# A minibinder on the loops of a cupin protein

The surface covered by this binder was a patch of loops, where exposed leucine, isoleucine, valine and alanine side chains lay among aspartates and other polar residues. It belonged to our target, a cupin domain-containing protein from a Chitinophagaceae bacterium.

Target sequence: MRYLIVFACFSVTNLFAQSHVSLDTLIPKGAYENISLQPLNSDSNVTSIVIWIKEEVKPHLHATHSEHAYILEGSGRMLLDGKTIDVKAGDLIFMPQGIVHAVKVTSAVPMKVLSIQAPAFDGKDRIAVDVQW

Starting binder, 70 residues: DPYKLLKYAPMYAKGEEPSEEDEKEIRKLLGANSGYPRLFAKYVRAYQEGDYEKAEEVYEELRNYIKENQ

Computed backbone of the complex, before any changes:
């Protein structure tokens, strides 16, 4: 019993390390052409993801999810609910369900974004929209 | 035909994916008018929640929206 408790404690300690992520030093795990996604944490209520974007994210909406996007690095132009806005590091953007959004990166460095979606998001609730902007 | 958008909504509410051909139609329909995405999402949500009275309300909202934007 003592040996199992000690071994289980080490396992639990490693699991708690996953709950703390330093975003400042997080980089893409490999080469990518336009978009790299790093899922961070998820439960039934919420999903967090870091996204690196070199060029663009095409117009789309989430039919059953709301999304907050916090820009960690870079800058761009964003389509949001029929309007075009300039966005940069430090900006927080809210995309309610059904709101069409897109981004064109304008910075030399990729745009790095913390995406928080609720409820839990597995990538399927992403519906492309044919719109020019 | 914008009413076709609402026909697709139950599929999304169940977490199902459209055929490749249907996806192309859906993305065109959603892009045809700036009001369609919000109405579509309301309809999907109503079905996901089993609130069919709300689904009927959204259908009527779409009908009125089409009349106003002809």
């Amino acid at each position: 019993m003592r040996y199992l408790i000690v071994f289980a404690c080490f396992s639990v300690t490693n699991l708690f390390a996953q709950s703390h992520v330093s975003l400042d030093t997080l980089i893409p795990k490999g080469a990518y052409e336009n978009i790299s996604l790093q899922p961070l944490n998820s439960d039934s209520n919420v999903t967090s993801i870091v996204i690196w974007i070199k060029e663009e994210v095409k117009p789309h909406l989430h039919a059953t999810h709301s999304e907050h996007a916090y820009i960690l690095e870079g800058s761009g132009r964003m389509l949001l609910d029929g309007k075009t806005i300039d966005v940069k590091a430090g900006d927080l953007i809210f995309m309610p369900q059904g709101i069409v959004h897109a981004v064109k990166v304008t910075s030399a460095v990729p745009m790095k974004v913390l995406s928080i979606q609720a409820p839990a998001f597995d990538g399927k609730d992403r519906i492309a929209v044919d719109v020019q902007w | 035909d914008p009413y076709k958008l609402l026909k697709y909504a139950p599929m999304y509410a169940k977490g199902e994916e459209p055929s490749e051909e249907d996806e192309k139609e859906i993305r065109k329909l959603l892009g045809a008018n700036s009001g369609y995405p919000r109405l579509f999402a309301k309809y999907v949500r109503a079905y996901q929640e089993g609130d069919y009275e709300k689904a009927e309300e959204v259908y009527e909202e779409l009908r009125n929206y089409i009349k106003e934007n002809q």

All structures here were modeled, and every effect on binding is an estimate that no experiment has checked.

Three binder helices shared the interface. From helix 1, Y12 rested on target I127. Helix 2 brought R27 and L30 against the target stretch from A128 to D130. Helix 3 placed P37 on target L61 and V100, F40 on target I127, and A41 and V44 on target A63, while R38 paired with target D81 and R45 lay against target Q97.

Each variant was made from the best design so far, the template, and compared with it. Edits always refer to the binder, and target residues are labeled as such.

## The end of helix 2 and the face of helix 3

We begin with G31R, at a helix 2 glycine that only grazed target V129 and D130. The edit was predicted to diminish binding sharply. The model could not place the variant on the target with confidence, perhaps because a long, charged side chain had no room where the chains ran so close.

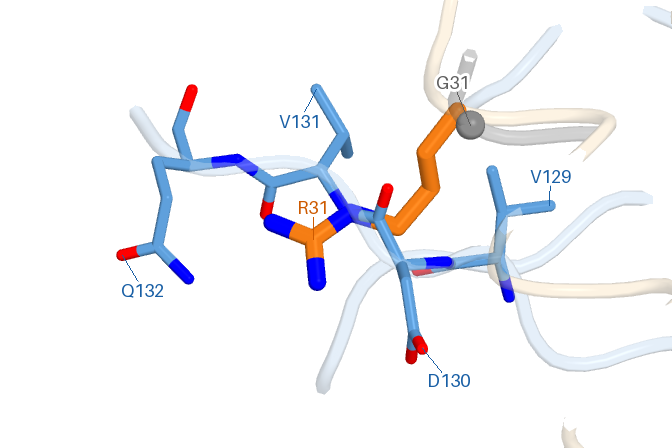
G31R near target V129, D130 and V131, overlaid on the template's pose, with the old side chain gray, the new one orange and target residues blue. Here and below, any dashes link polar atoms that lie close in one sampled model; the text counts only contacts that most of the models share.

One position along, A32P replaced an alanine that had no consistent contact with the target. This variant was less likely to bind, by the model. The proline did reach target V100 and V131, and binder Y12 gained a hydrogen bond to target D125, so the contacts did not explain the loss. Proline lacks a backbone amide hydrogen and may have strained this end of the helix.

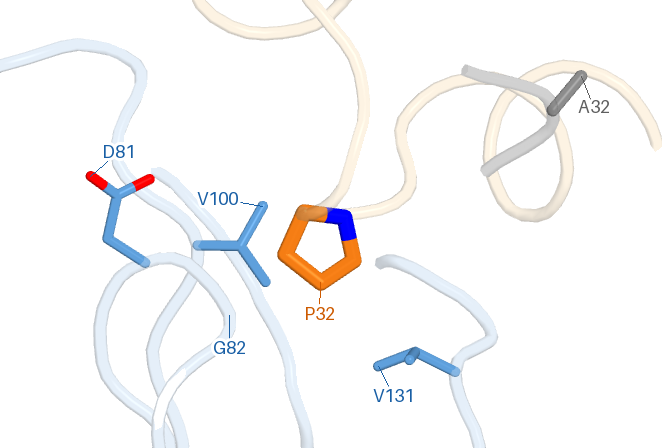
A32P with target D81, G82, V100 and V131.

On helix 3, A41Y exchanged the methyl group resting on target A63 for an aromatic side chain. It was predicted to be strongly deleterious. The tyrosine touched target L61, A63 and I127, but the binder shifted. Although S34 now met target D81, Y12 and F40 both left target I127, and L30 left target V129. The ring seems to have made its own contacts by prying others apart.

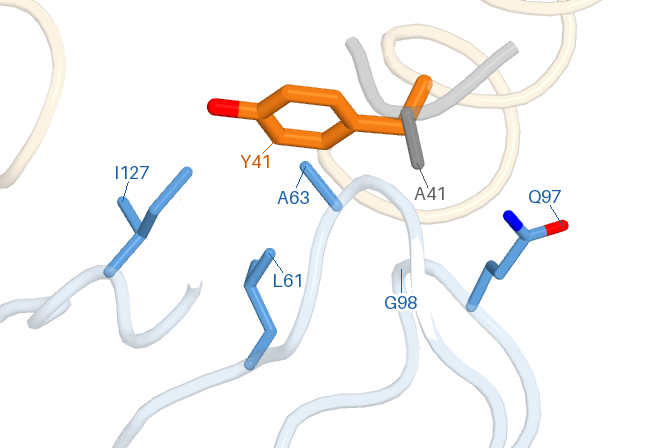
A41Y among target L61, A63 and I127.

Back on helix 2, G31N put an amide in place of the glycine that skimmed target V129 and D130. By the model, binding became far less likely. No reliable arrangement of the complex emerged. Asparagine is much shorter than arginine, but it may still have been too bulky or too polar for this spot.

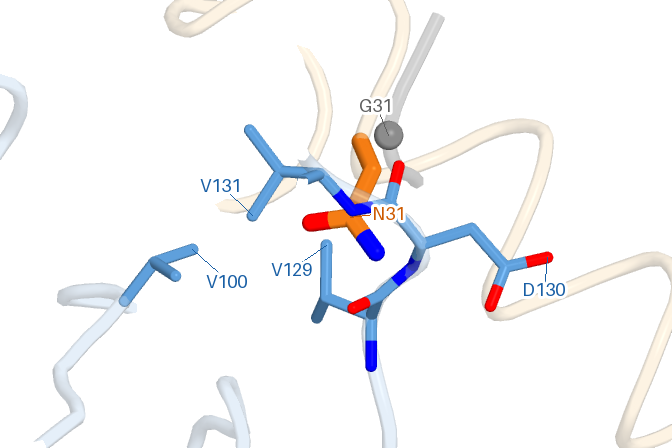
G31N beside target V100, V129, D130 and V131.

## Around the target stretch from I127 to D130

G15W+R27N combined two sites. G15 sat in a loop with no lasting target contact, whereas R27 lay along target A128, V129 and D130, holding that aspartate through both a salt bridge and a hydrogen bond between backbones. The pair was predicted to diminish binding greatly. With no dependable model of the complex, the cost could not be divided between shortening the arginine and putting a bulky tryptophan into a loop that may have needed glycine's flexibility.

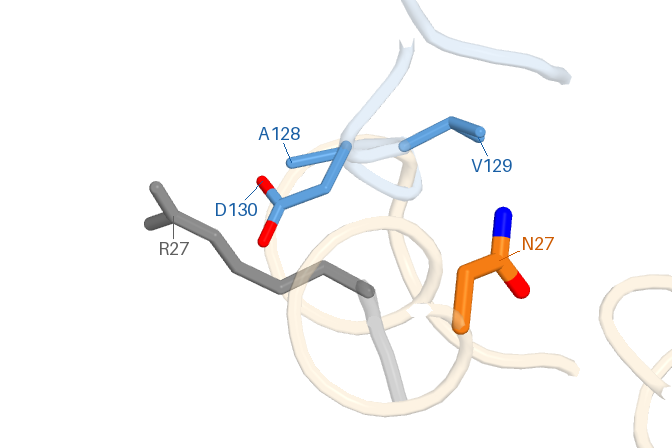
R27N next to target A128, V129 and D130.

In F40M+V44M, methionines replaced two helix 3 residues, the phenylalanine on target I127 and the valine on target A63. The model judged this variant much less likely to bind and found no convincing position for it. Methionine is hydrophobic too, so the firmer shape of the ring, the branched valine or both may have mattered.

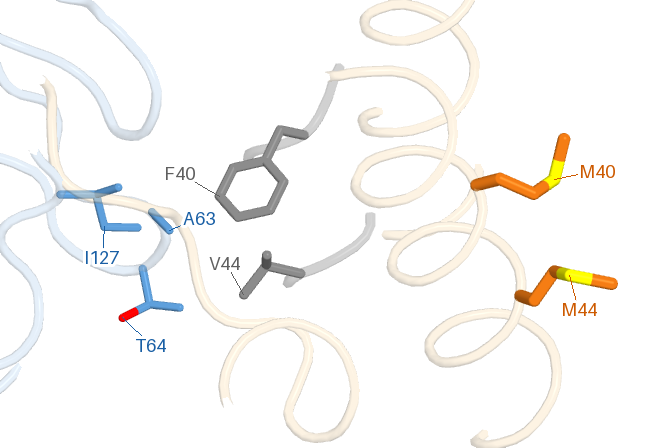
F40M+V44M facing target A63, T64 and I127.

Y12F+P37V removed the hydroxyl from the tyrosine on target I127 and replaced the proline lying against target L61 and V100. Together the edits were predicted to be highly deleterious, and the binder's placement became uncertain. Proline often suits the start of a helix, so valine may have unsettled helix 3, though the missing hydroxyl could also have been responsible.

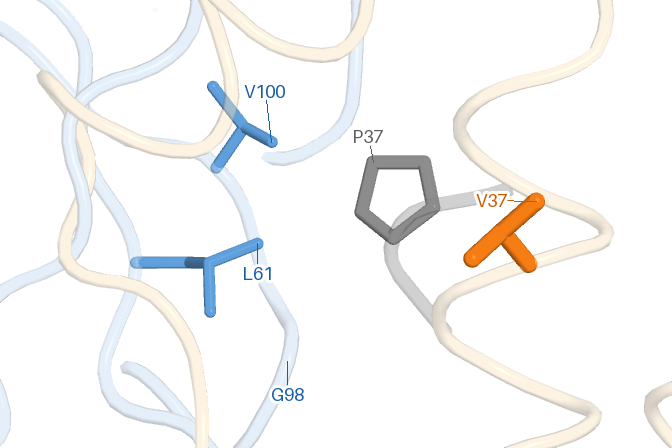
P37V near target L61, G98 and V100.

R27K+A41E kept a positive charge at the residue paired with target D130 and added a negative one where alanine met target A63. Predicted binding was severely diminished, leaving no trustworthy contacts to inspect. Burying a carboxylate against a methyl group is usually costly, and the earlier tyrosine had also suggested that space at position 41 was tight. The lysine's share remained unknown.

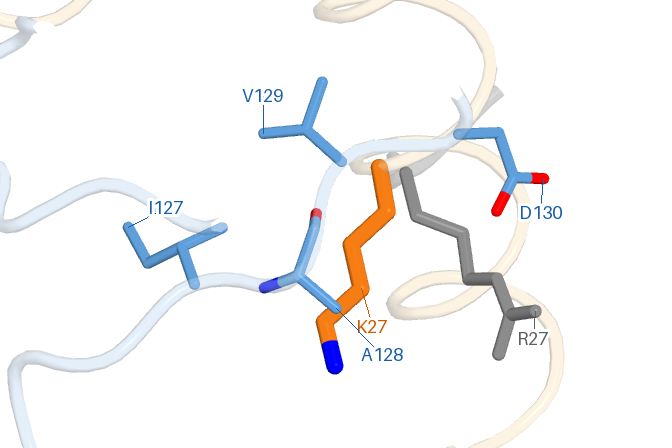
R27K along target I127, A128, V129 and D130.

With R27I+Q48L, two polar residues became hydrophobic: the arginine along target A128 to D130, and a helix 3 glutamine that brushed target T64. This variant was far less likely to bind, by the model, and had no well-defined bound position. Either new side chain might have been a poor match for the polar groups nearby.

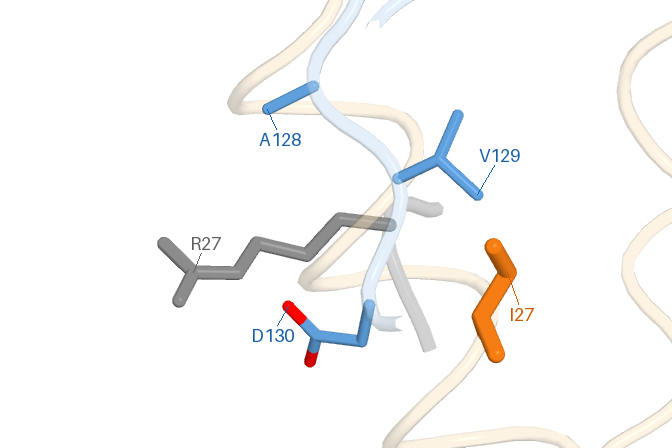
R27I beside target A128, V129 and D130.

A turn earlier on helix 2, E23I replaced a glutamate that just reached target A128. The edit was predicted to be about neutral, and the template was retained. Isoleucine made no lasting contact, and binder V44 lost its contact with target A63 at little apparent cost. Position 23 probably lay too near the rim to matter much.

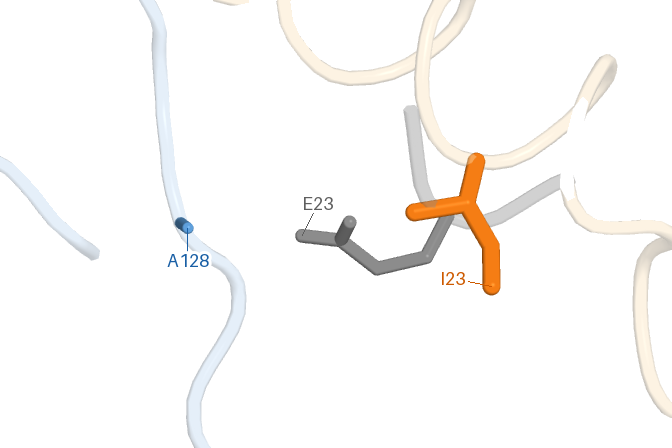
E23I with target A128.

## The start of helix 3 and the middle of helix 2

P37I+R38I changed two neighbors, the proline on target L61 and V100 and the arginine that formed a salt bridge with target D81 while leaning on target I99. The prediction was strongly deleterious, with no credible docking. Isoleucine cannot pair with an aspartate, and two adjacent branched side chains may also have distorted the start of the helix.

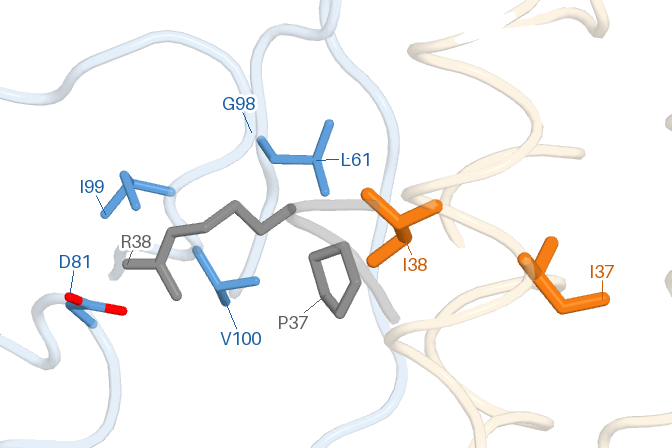
P37I+R38I opposite target L61, D81, I99 and V100.

F40K put a charged side chain in place of the ring that shared target I127 with binder Y12. This single edit was predicted to diminish binding drastically. The model no longer settled on a complex, plausibly because lysine offered the target's isoleucine less nonpolar surface and brought a charge that prefers water.

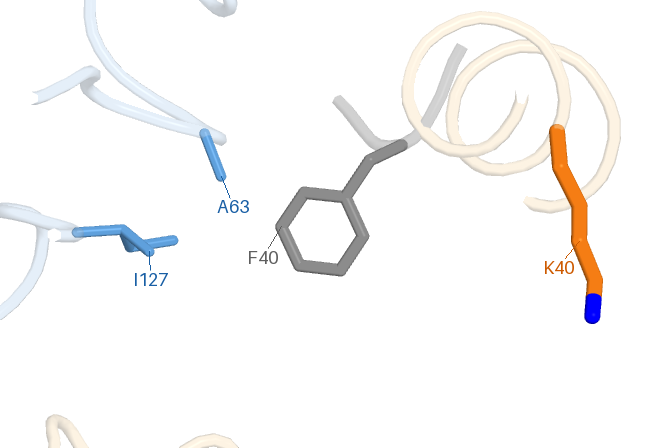
F40K near target A63 and I127.

R27K+P37L swapped the arginine at target D130 for lysine, and the proline at target L61 and V100 for leucine. Binding was much less likely, by the model, and the contacts could not be read reliably. Valine, isoleucine and leucine at position 37 had now all accompanied large predicted losses. That suggested a preference for proline, although each had come with a second edit.

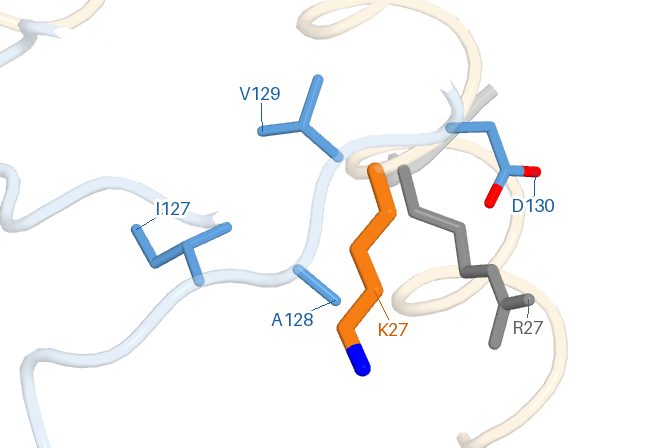
R27K beside the target stretch from I127 to D130.

R27S, on its own, cut the arginine spanning target A128, V129 and D130 down to a short side chain with a hydroxyl. It was predicted to boost binding, and the variant became the template. Serine gave up the salt bridge and the contact with target V129, but stayed on target A128, preserved the hydrogen bond between backbones and added another to the backbone of target D130. A short polar link to the main chain may have been worth more than a flexible, exposed charge pair. Loss of the salt bridge alone was therefore unlikely to explain the earlier results at this position.

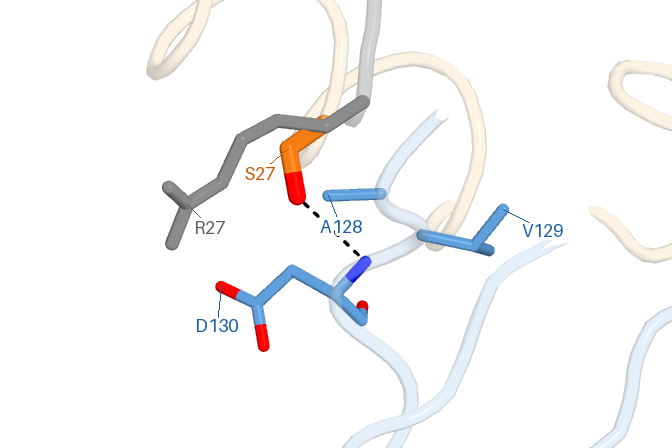
R27S with target A128, V129 and D130.

## Opposite target V129, V131 and T64

With S27 in place, L30Y+E49F introduced aromatic rings at the helix 2 leucine resting on target V129 and at a helix 3 glutamate with no regular target partner. The combination was predicted to be very deleterious, and its bound geometry was unresolved. Tyrosine may have overfilled the leucine's space, though an effect of F49 on the binder itself could not be excluded.

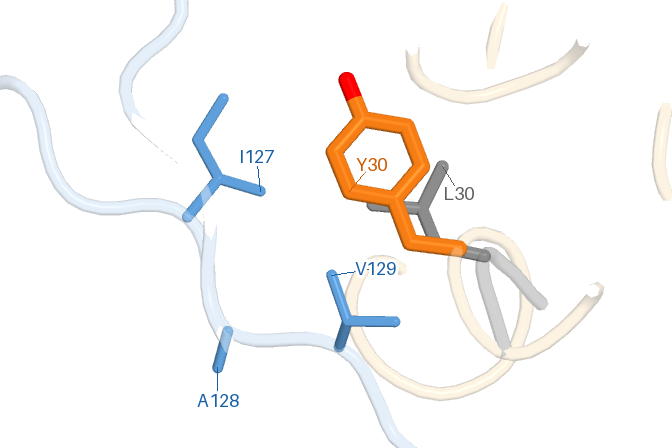
L30Y near target I127, A128 and V129.

L30A+Q48D shrank that same leucine on target V129 and put an acid in place of the glutamine, which in this template lay against target T64. The model made this variant far less likely to bind and could not position it securely. Alanine may have left a gap, or aspartate may have suited its site poorly. Both variants at position 30 were consistent with a need for something of leucine's size, but neither isolated it.

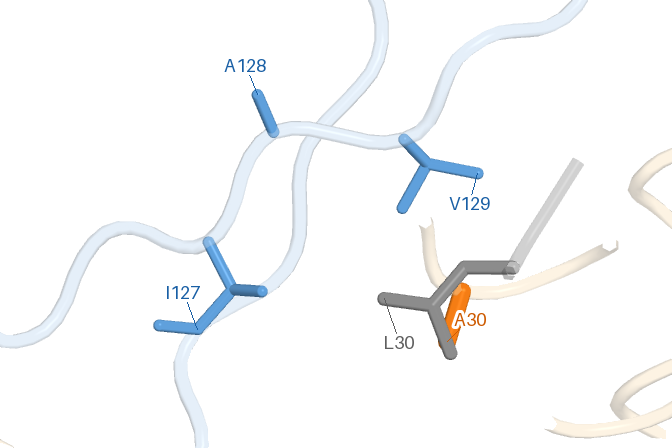
L30A facing target I127, A128 and V129.

G31A+Y59K added a methyl group to the glycine that lightly touched target V129, D130 and V131, and replaced a helix 4 tyrosine that had no steady part in the interface. The pair was predicted to be beneficial, and both edits were carried forward. A31 settled against target D130 and V131, while K59 made no regular target contact. Alanine favors helices and may have filled a gap too small for asparagine or arginine, but an indirect contribution from K59 remained possible.

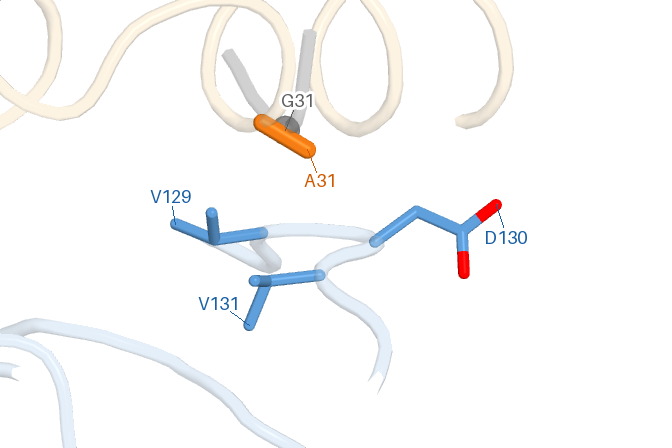
G31A beside target V129, D130 and V131.

R45A+E68A trimmed two charged residues. In this template, R45 on helix 3 donated a hydrogen bond to the backbone of target A63 and lay against target T64 and Q97, while E68 on helix 4 had no consistent target contact. The variant was more likely to bind, by the model, and became the template. A45 only skimmed those three target residues and A68 engaged none, so the contacts did not account for the gain. Sparing a long arginine the cost of being pinned down might have helped, as might a change in helix stability, and neither edit could be credited alone.

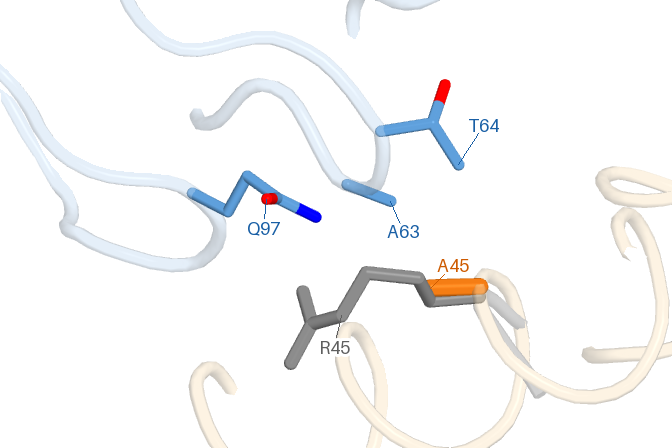
R45A with target A63, T64 and Q97.

## The interface as a whole

That last template was the best design overall. It carried R27S+G31A+R45A+Y59K+E68A and, by the model, was far more likely to bind than the starting design, with a confidently predicted interface.

Final sequence: DPYKLLKYAPMYAKGEEPSEEDEKEISKLLAANSGYPRLFAKYVAAYQEGDYEKAEEVKEELRNYIKANQ

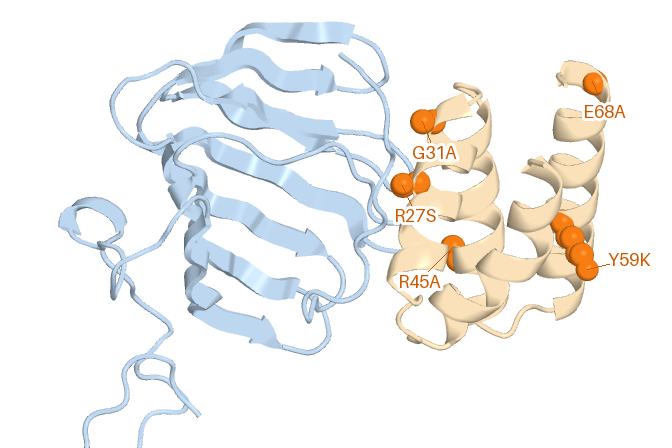
The final complex, with the target pale blue, the binder pale orange and side chains that differ from the start as orange spheres.

So what did this target want from a binder? The predictions favored a closely fitted nonpolar center: aromatic Y12 and F40 on target I127, L30 on target V129, P37 on target V100, and compact A41 and V44 on target A63. At the edges, R38 kept its salt bridge to target D81, K28 lay against target D130, and Q48 met target T64. Single edits supported keeping F40 and A41, while the case for the others rested on paired edits or contacts alone.

Along target A128 to V131, the predictions favored small side chains: a serine at 27, close to the target backbone, and an alanine at 31. Alanine was also sufficient at 45. They disfavored large or polar residues at 31, proline at 32, a positive charge at 40 and a bulky ring at 41. Extra contacts were a poor guide on this surface, where the designs predicted to bind best kept the hydrophobic center intact and fitted short side chains around it.